The starting design is a nanobody that sits on a mostly helical face of its target, a nucleotidyltransferase. The structures and binding outcomes described here are all computed, not measured.

Target sequence: MSLELGSLEKAIEALGRSLRVIEAESDSANSDLIETLRAGVVQNFEVAYEQSWKMMKRWLEANVGSVEVDGVTRRQLFRLCHESRLIDDVDAWMGFHKSRNETSHTYDAETADDVFNMAKVFLPAATDVLSRIAARND

Starting nanobody: EVQLVESGGRLVRTGGSLRLSCAASGSITDDMVYGWFRQAPGKEREVVALIFAGGPLTWHADFVKGRFTISRDNAKNTVYLQMNSLKPEDTAVYYCAAKDLDAYKKYWGQGTQVTVSS

The predicted pose of the binder on its target:
Amino acid sequence: MSLELGSLEKAIEALGRSLRVIEAESDSANSDLIETLRAGVVQNFEVAYEQSWKMMKRWLEANVGSVEVDGVTRRQLFRLCHESRLIDDVDAWMGFHKSRNETSHTYDAETADDVFNMAKVFLPAATDVLSRIAARND
Amino acid sequence: EVQLVESGGRLVRTGGSLRLSCAASGSITDDMVYGWFRQAPGKEREVVALIFAGGPLTWHADFVKGRFTISRDNAKNTVYLQMNSLKPEDTAVYYCAAKDLDAYKKYWGQGTQVTVSS
Repeated sequence: MSLELGSLEKAIEALGRSLRVIEAESDSANSDLIETLRAGVVQNFEVAYEQSWKMMKRWLEANVGSVEVDGVTRRQLFRLCHESRLIDDVDAWMGFHKSRNETSHTYDAETADDVFNMAKVFLPAATDVLSRIAARND
Repeated sequence: EVQLVESGGRLVRTGGSLRLSCAASGSITDDMVYGWFRQAPGKEREVVALIFAGGPLTWHADFVKGRFTISRDNAKNTVYLQMNSLKPEDTAVYYCAAKDLDAYKKYWGQGTQVTVSS
């Protein structure tokens, strides 16, 4: 069975580009530009996170079975992903989940900074998941 | 409440090595992200490295990759920053930080001074 990975790949690429753009602007005195770029990174993290866990769920449905995946919590989902060797660190993925949820509950400059820093950790983790799914996408 | 106490900052020569420690105490959970940040005089505080409390996943800023390594001893609730190949531009106050991902709270240590002489 083969999954359509294009949306996930594009979401990860968008996040990576946004992180590279803000790095290139690190010396800018224009605070409104920097704040706008940080908001873009946060939004791209949110999209890439959602696309990542949904693709992992689809992979588990196709390769483990829909009965095992139906109705599971997010932590249970990531435990199944770990058992299937799609990820190596369940607690890190729960951390990405909680950071994604933080922006829905409160949004201020400190929260944006914290989520922005989490996005830096997330990018290589999501890239790795995409690579593992792609290698097993037959 | 979480308390963070940094130690290990001192004067070192260019090319030298140093290990910073951050002892965490109080309401510690498995859903913490720890970080080392630094602030040179007249500059904004910047993230150096991050580590999850529950797993091996780490991140390092490009300006320290290959030279600094963040690590954690779960039994001691202590986060480390191993600093190798130090340069004068690494001179700063280094801060330990912890983010509680359940409470959405961030905690800071008081900082430890690292000075790298030529």

Numbering is sequential along each chain, and residues belong to the nanobody unless marked as the target's. In CDR2, Phe52 lies against a hydrophobic patch of target Ala92, Phe96, Met118 and Val121, flanked by Leu50, Leu57 and Trp59. Asp31 in CDR1 and Asp102 in CDR3 pair with target Lys98, while Lys99 and Lys106 in CDR3 meet an acidic area around target Asp114. Each mutant is built on and compared with the best design so far, called the template.

## Mutant 1: Val33Leu

Val33Leu is predicted to improve binding. In CDR1, valine only grazes target Met118, whereas leucine rests against it, so the extra carbon probably helps close a hydrophobic gap. Tyr104 also gains a hydrogen bond to the backbone of target Lys98. This mutant becomes the template.

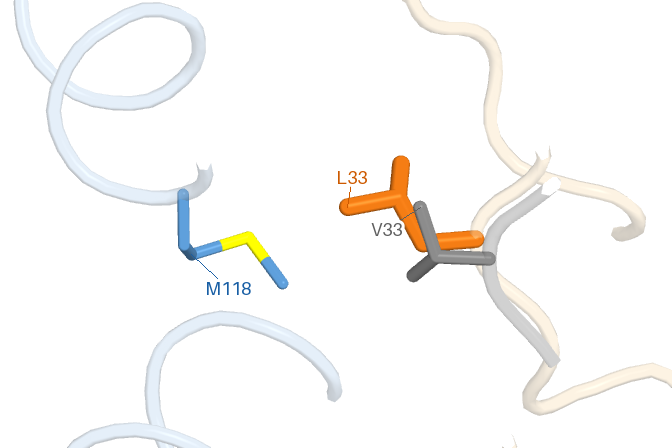
Val33Leu beside target Met118, with the old side chain gray, the new one orange and the target blue. The close-ups each come from a single predicted structure, whose polar contacts are dashed; some don't hold up in repeat predictions, and the text doesn't count them.

## Mutant 2: Leu33Phe + Lys106Arg

Leu33Phe + Lys106Arg is favored by the calculation. The phenyl ring keeps target Met118 and also reaches target Asn117 and Val121. Where Lys106 pairs with target Asp114, arginine's broad charged group forms salt bridges with target Glu110, Asp113 and Asp114. Either gain could outweigh the loss of Asp31's bridge to target Arg75. Both edits enter the template.

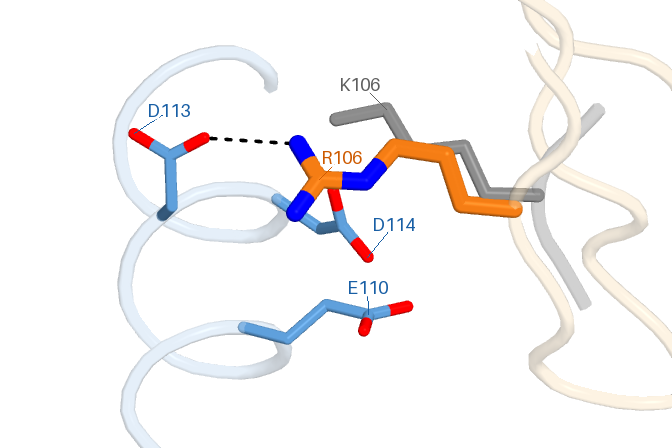
Lys106Arg with target Glu110, Asp113 and Asp114.

## Mutant 3: Asp31Ser

With Asp31Ser, predicted binding is essentially unchanged. A hydrogen bond replaces the salt bridge to target Lys98, and Leu101 gains contact with target Gly95. A small, neutral polar group seems to serve about as well as a charge here. The template keeps Asp31.

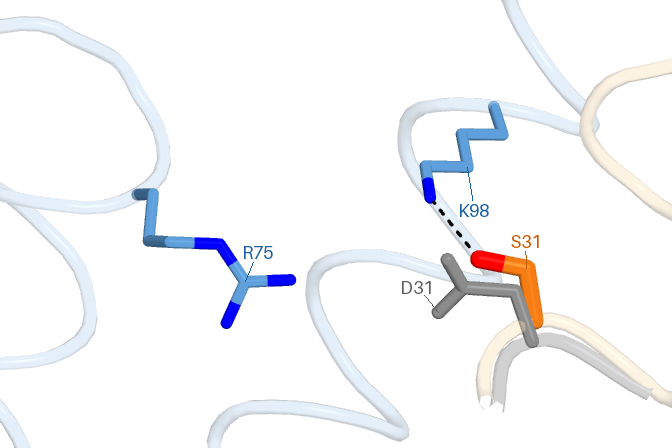
Asp31Ser with target Arg75 and Lys98.

## Mutant 4: Lys99Arg + Asp102Tyr

Lys99Arg + Asp102Tyr is strongly disfavored by the calculation. In the template, Lys99 bridges target Glu102 and Asp114, and Asp102 pairs with target Lys98. The mutant cannot be placed reliably, so its contacts are unknown. Tyrosine removes a complementary charge and arginine reshapes another, and either might upset this network. Neither is kept.

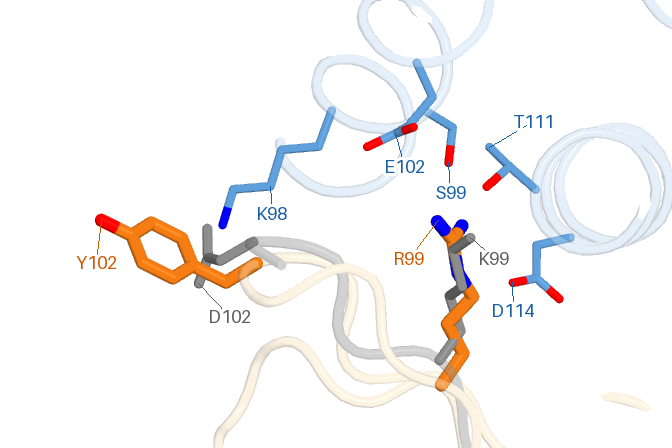
Lys99Arg + Asp102Tyr with target Lys98, Glu102 and Asp114.

## Mutant 5: Leu57Val + Arg106His

Leu57Val + Arg106His is predicted to diminish binding. The shorter valine still touches target Asp89 and Ala92, but loses target Val121 and the backbone hydrogen bond to target Asp89. Histidine, usually uncharged, trades arginine's salt bridges for a hydrogen bond to target Asp114. Both losses may contribute, and the template stands.

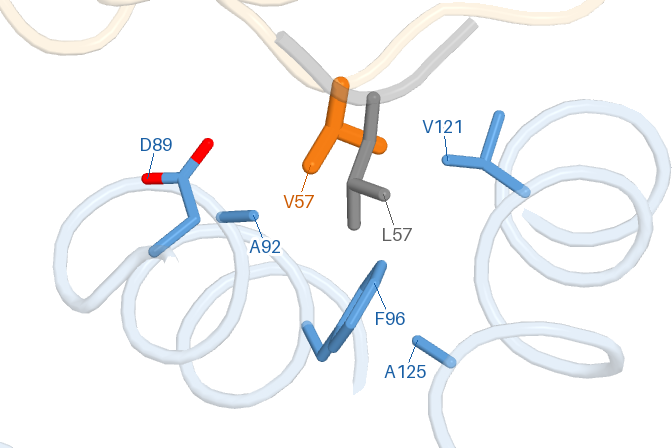
Leu57Val with target Asp89, Ala92 and Val121.

## Mutant 6: Phe33Tyr + Tyr104Arg

Phe33Tyr + Tyr104Arg scores far below the template and is dropped. No dependable model of the complex emerges. The added hydroxyl may suit the hydrophobic surface of target Met118 and Val121 poorly, while arginine replaces a tyrosine that lies on target Glu102 and bonds to the backbone of target Lys98. Their effects cannot be separated.

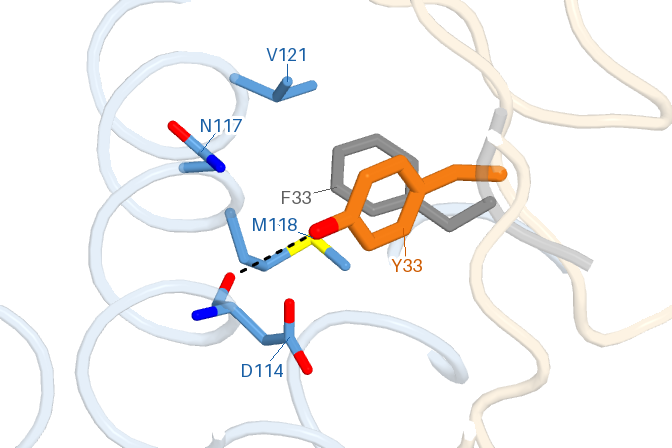
Phe33Tyr with target Asn117, Met118 and Val121.

## Mutant 7: Phe33Arg + Gly55Arg

With Phe33Arg + Gly55Arg, predicted binding is greatly reduced, and the template is retained. The nanobody's position becomes uncertain, so explanations are tentative. Arg33 would bring charge to the largely nonpolar spot that phenylalanine covers. Arg55 adds bulk to CDR2 where a flexible glycine only brushes target Asp89.

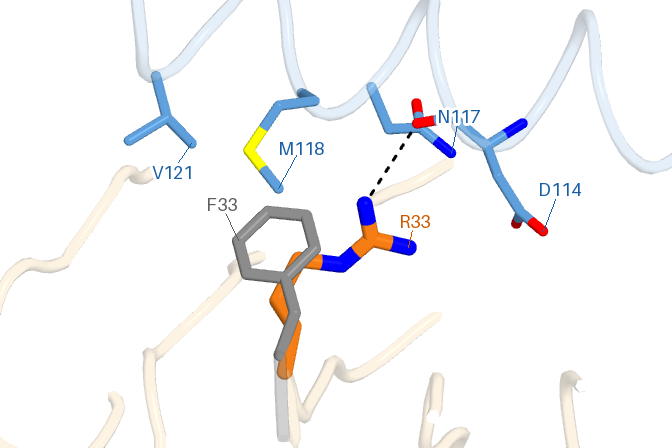
Phe33Arg with target Asn117, Met118 and Val121.

## Mutant 8: Phe52Val + Gly54Ser

Phe52Val + Gly54Ser is predicted to boost binding. Valine keeps target Ala92 and Met118 but gives up target Phe96 and Val121. Serine's hydroxyl bonds to target Asp89, which glycine hardly reaches. Pro56 and Leu57 leave that aspartate, while Asp30 and Asp31 settle against target Asp91, despite sharing its charge.

The new hydrogen bond may be responsible, or a smaller residue at 52 may let the loops seat better. Both edits join the template.

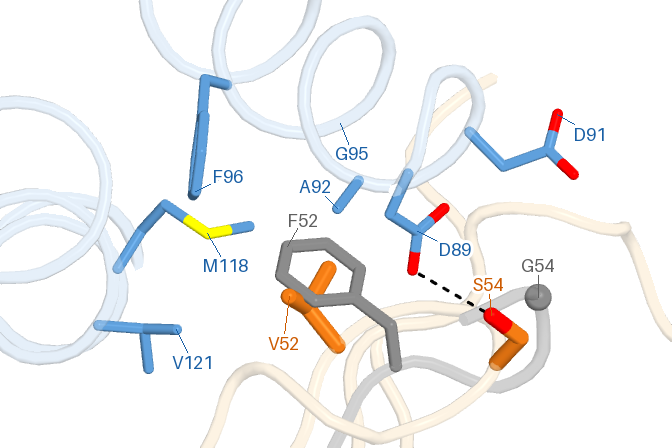
Phe52Val + Gly54Ser with target Asp89, Ala92, Phe96, Met118 and Val121.

## Mutant 9: Phe33Tyr + Gly55Pro

Phe33Tyr + Gly55Pro is predicted to impair binding severely. The nanobody docks differently: Tyr33 leaves the patch at target Met118 and hydrogen-bonds to target Glu25, while Pro55 lies by target Ala14, Arg17, Ser18 and Asn44. The hydroxyl or proline's rigid backbone may be incompatible with the earlier arrangement. The template stays.

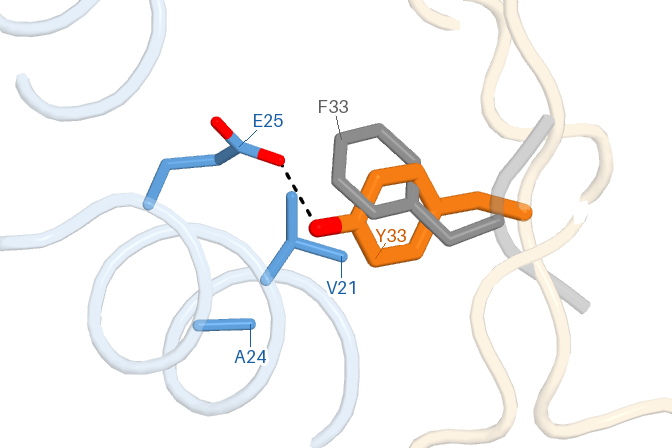
Phe33Tyr with target Val21, Ala24 and Glu25, the old binder overlaid on the new pose.

## Mutant 10: Leu50Thr

Leu50Thr scores far below the template. Leucine presses against target Asn117, Lys120 and Val121, whereas the shorter, more polar threonine only skims the asparagine and valine. Asp30, Asp31 and Ala53 lose contacts too. So large an effect from one edit suggests that leucine's nonpolar reach helps seat the wider interface, and it is retained.

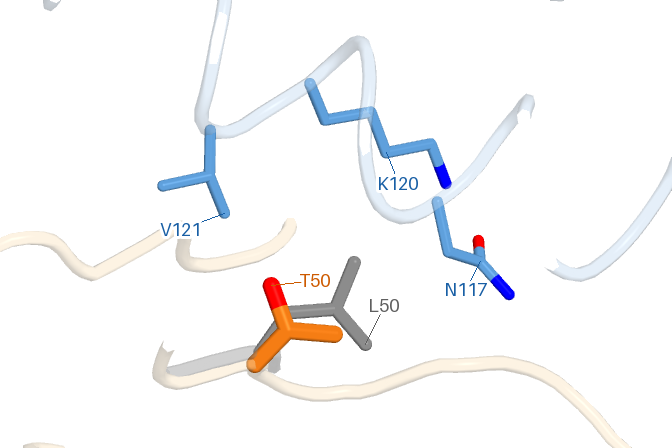
Leu50Thr with target Asn117, Lys120 and Val121.

## Mutant 11: Leu101Val

The calculation disfavors Leu101Val. From CDR3, leucine spans target Gly95, Lys98 and Met118, but valine touches only the lysine. Val52 also shifts from target Met118 to target Val121. Valine appears too short for this space, although it is hydrophobic, and Leu101 remains.

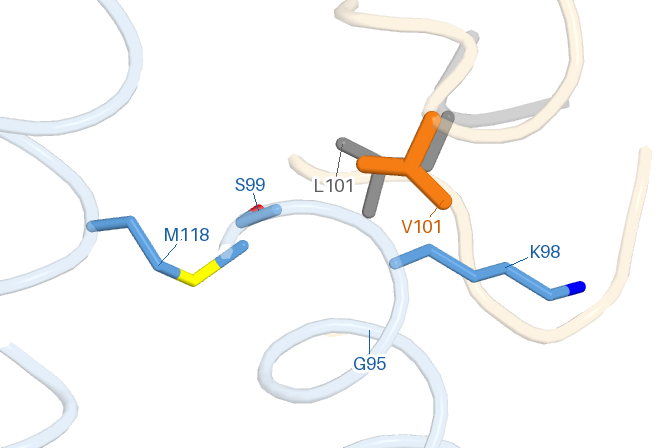
Leu101Val with target Gly95, Lys98 and Met118.

## Mutant 12: Leu50Ile + Arg106Phe

Leu50Ile + Arg106Phe is predicted to diminish binding sharply and is set aside. The modelled complex is too uncertain to supply contacts. Phenylalanine cannot reproduce arginine's salt bridges to target Asp113 and Asp114, and isoleucine, branching nearer the backbone, may fit target Asn117 and Val121 less well than leucine.

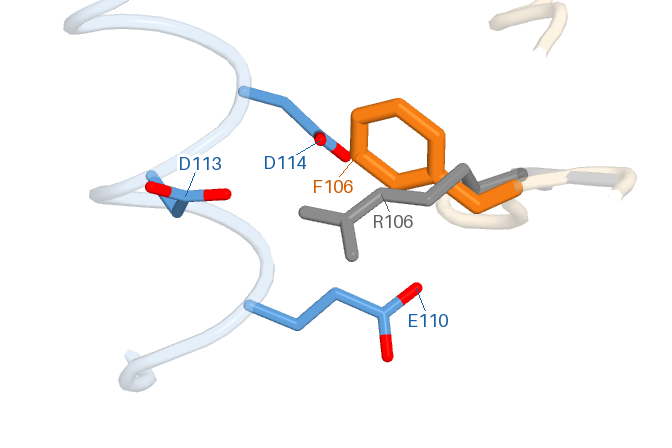
Arg106Phe with target Glu110, Asp113 and Asp114, the mutant overlaid on the template's pose.

## Mutant 13: Leu101Ser + Tyr104Asn

For Leu101Ser + Tyr104Asn, predicted binding is reduced. Serine touches target Lys98 and Glu102 but misses target Gly95 and Met118. Asparagine bonds to target Thr111, giving up tyrosine's hold on target Glu102 and the backbone of target Lys98. These smaller polar residues apparently cannot make up for what is lost, and neither is adopted.

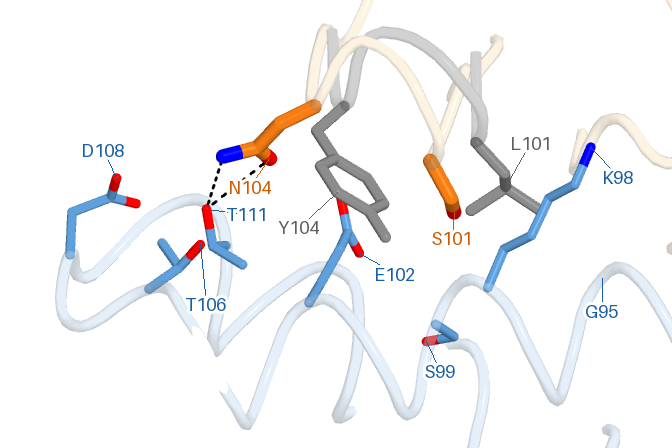
Leu101Ser + Tyr104Asn with target Gly95, Lys98, Glu102 and Thr111.

## Mutant 14: Tyr104Trp

Tyr104Trp scores below the template. The larger ring spreads over target Ser99, Glu102, Thr111, Asp114 and Val115 and hydrogen-bonds to the threonine. However, the bond to the backbone of target Lys98 disappears, and Asp30 and Asp31 lose packing. A well-placed hydroxyl may matter more than added surface, and Tyr104 stays.

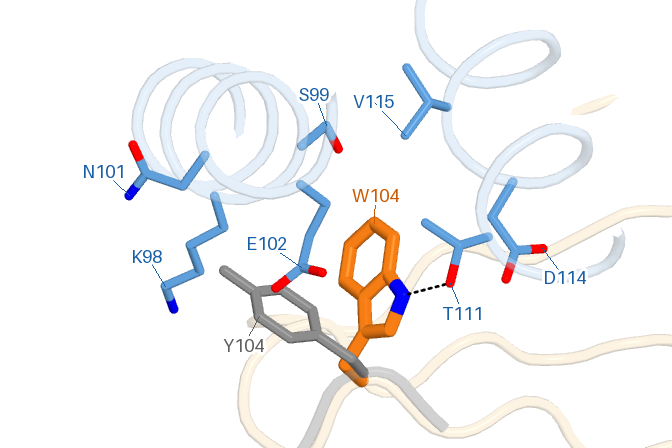
Tyr104Trp with target Lys98, Ser99, Glu102, Thr111, Asp114 and Val115.

## Mutant 15: Ala53Val + Lys99His

Ala53Val + Lys99His is heavily disfavored by the calculation. Alanine in CDR2 tucks against target Asp91 and Ala92, while the bulkier valine finds no stable contact. Histidine hydrogen-bonds to target Asp114 but lacks lysine's salt bridges to it and to target Glu102. Poor fit, lost charge or both could be the cause, and the template is kept.

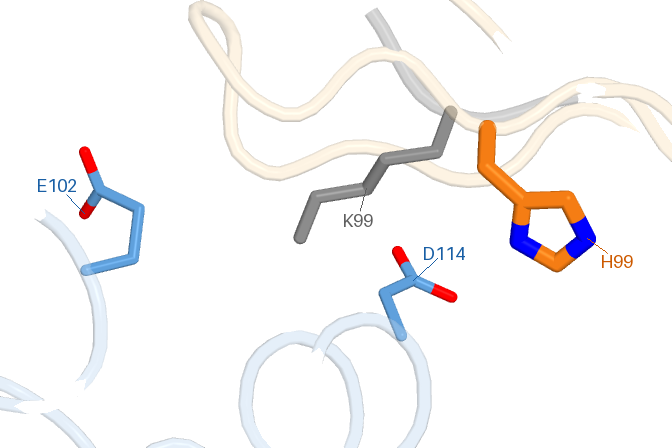
Lys99His with target Glu102 and Asp114.

## What the target wants

The best design is mutant 8, which carries Val33Phe + Phe52Val + Gly54Ser + Lys106Arg relative to the start. It is predicted to bind far better than the starting nanobody, with a confidently modelled interface.

Final sequence: EVQLVESGGRLVRTGGSLRLSCAASGSITDDMFYGWFRQAPGKEREVVALIVASGPLTWHADFVKGRFTISRDNAKNTVYLQMNSLKPEDTAVYYCAAKDLDAYKRYWGQGTQVTVSS

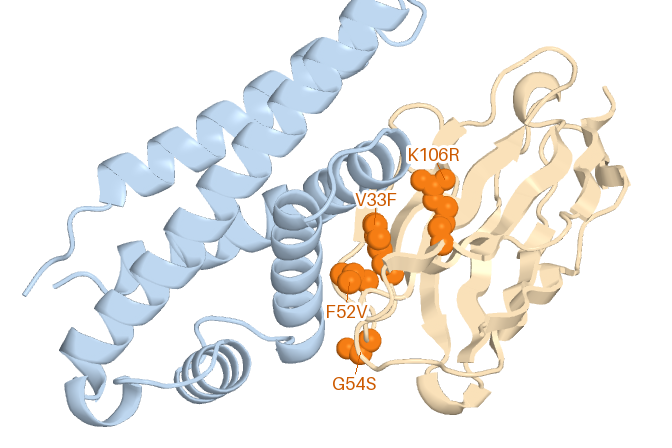
The final complex, with the target pale blue, the binder pale orange and side chains that differ from the start as orange spheres.

The predictions favor hydrophobic side chains long enough to cover the helix around target Met118 and Val121: Phe33, Leu50 and Leu101, alongside Trp59. Size alone is not enough, since the smaller Val52 is favored when combined with Ser54, which bonds to target Asp89.

Around this core, they favor positive Lys99 and Arg106 facing target Glu102, Asp113 and Asp114, Asp102 opposite target Lys98, and Tyr104 reaching that lysine's backbone. Position 31 accepts aspartate or serine.

The clearest things to avoid, by these predictions, are shortening Leu50 or Leu101 and enlarging Tyr104 to tryptophan. Paired edits also cast doubt on tyrosine or arginine at 33, valine at 53 or 57, arginine or proline at 55, and loss of charge at 99, 102 or 106, although none of these is tested alone.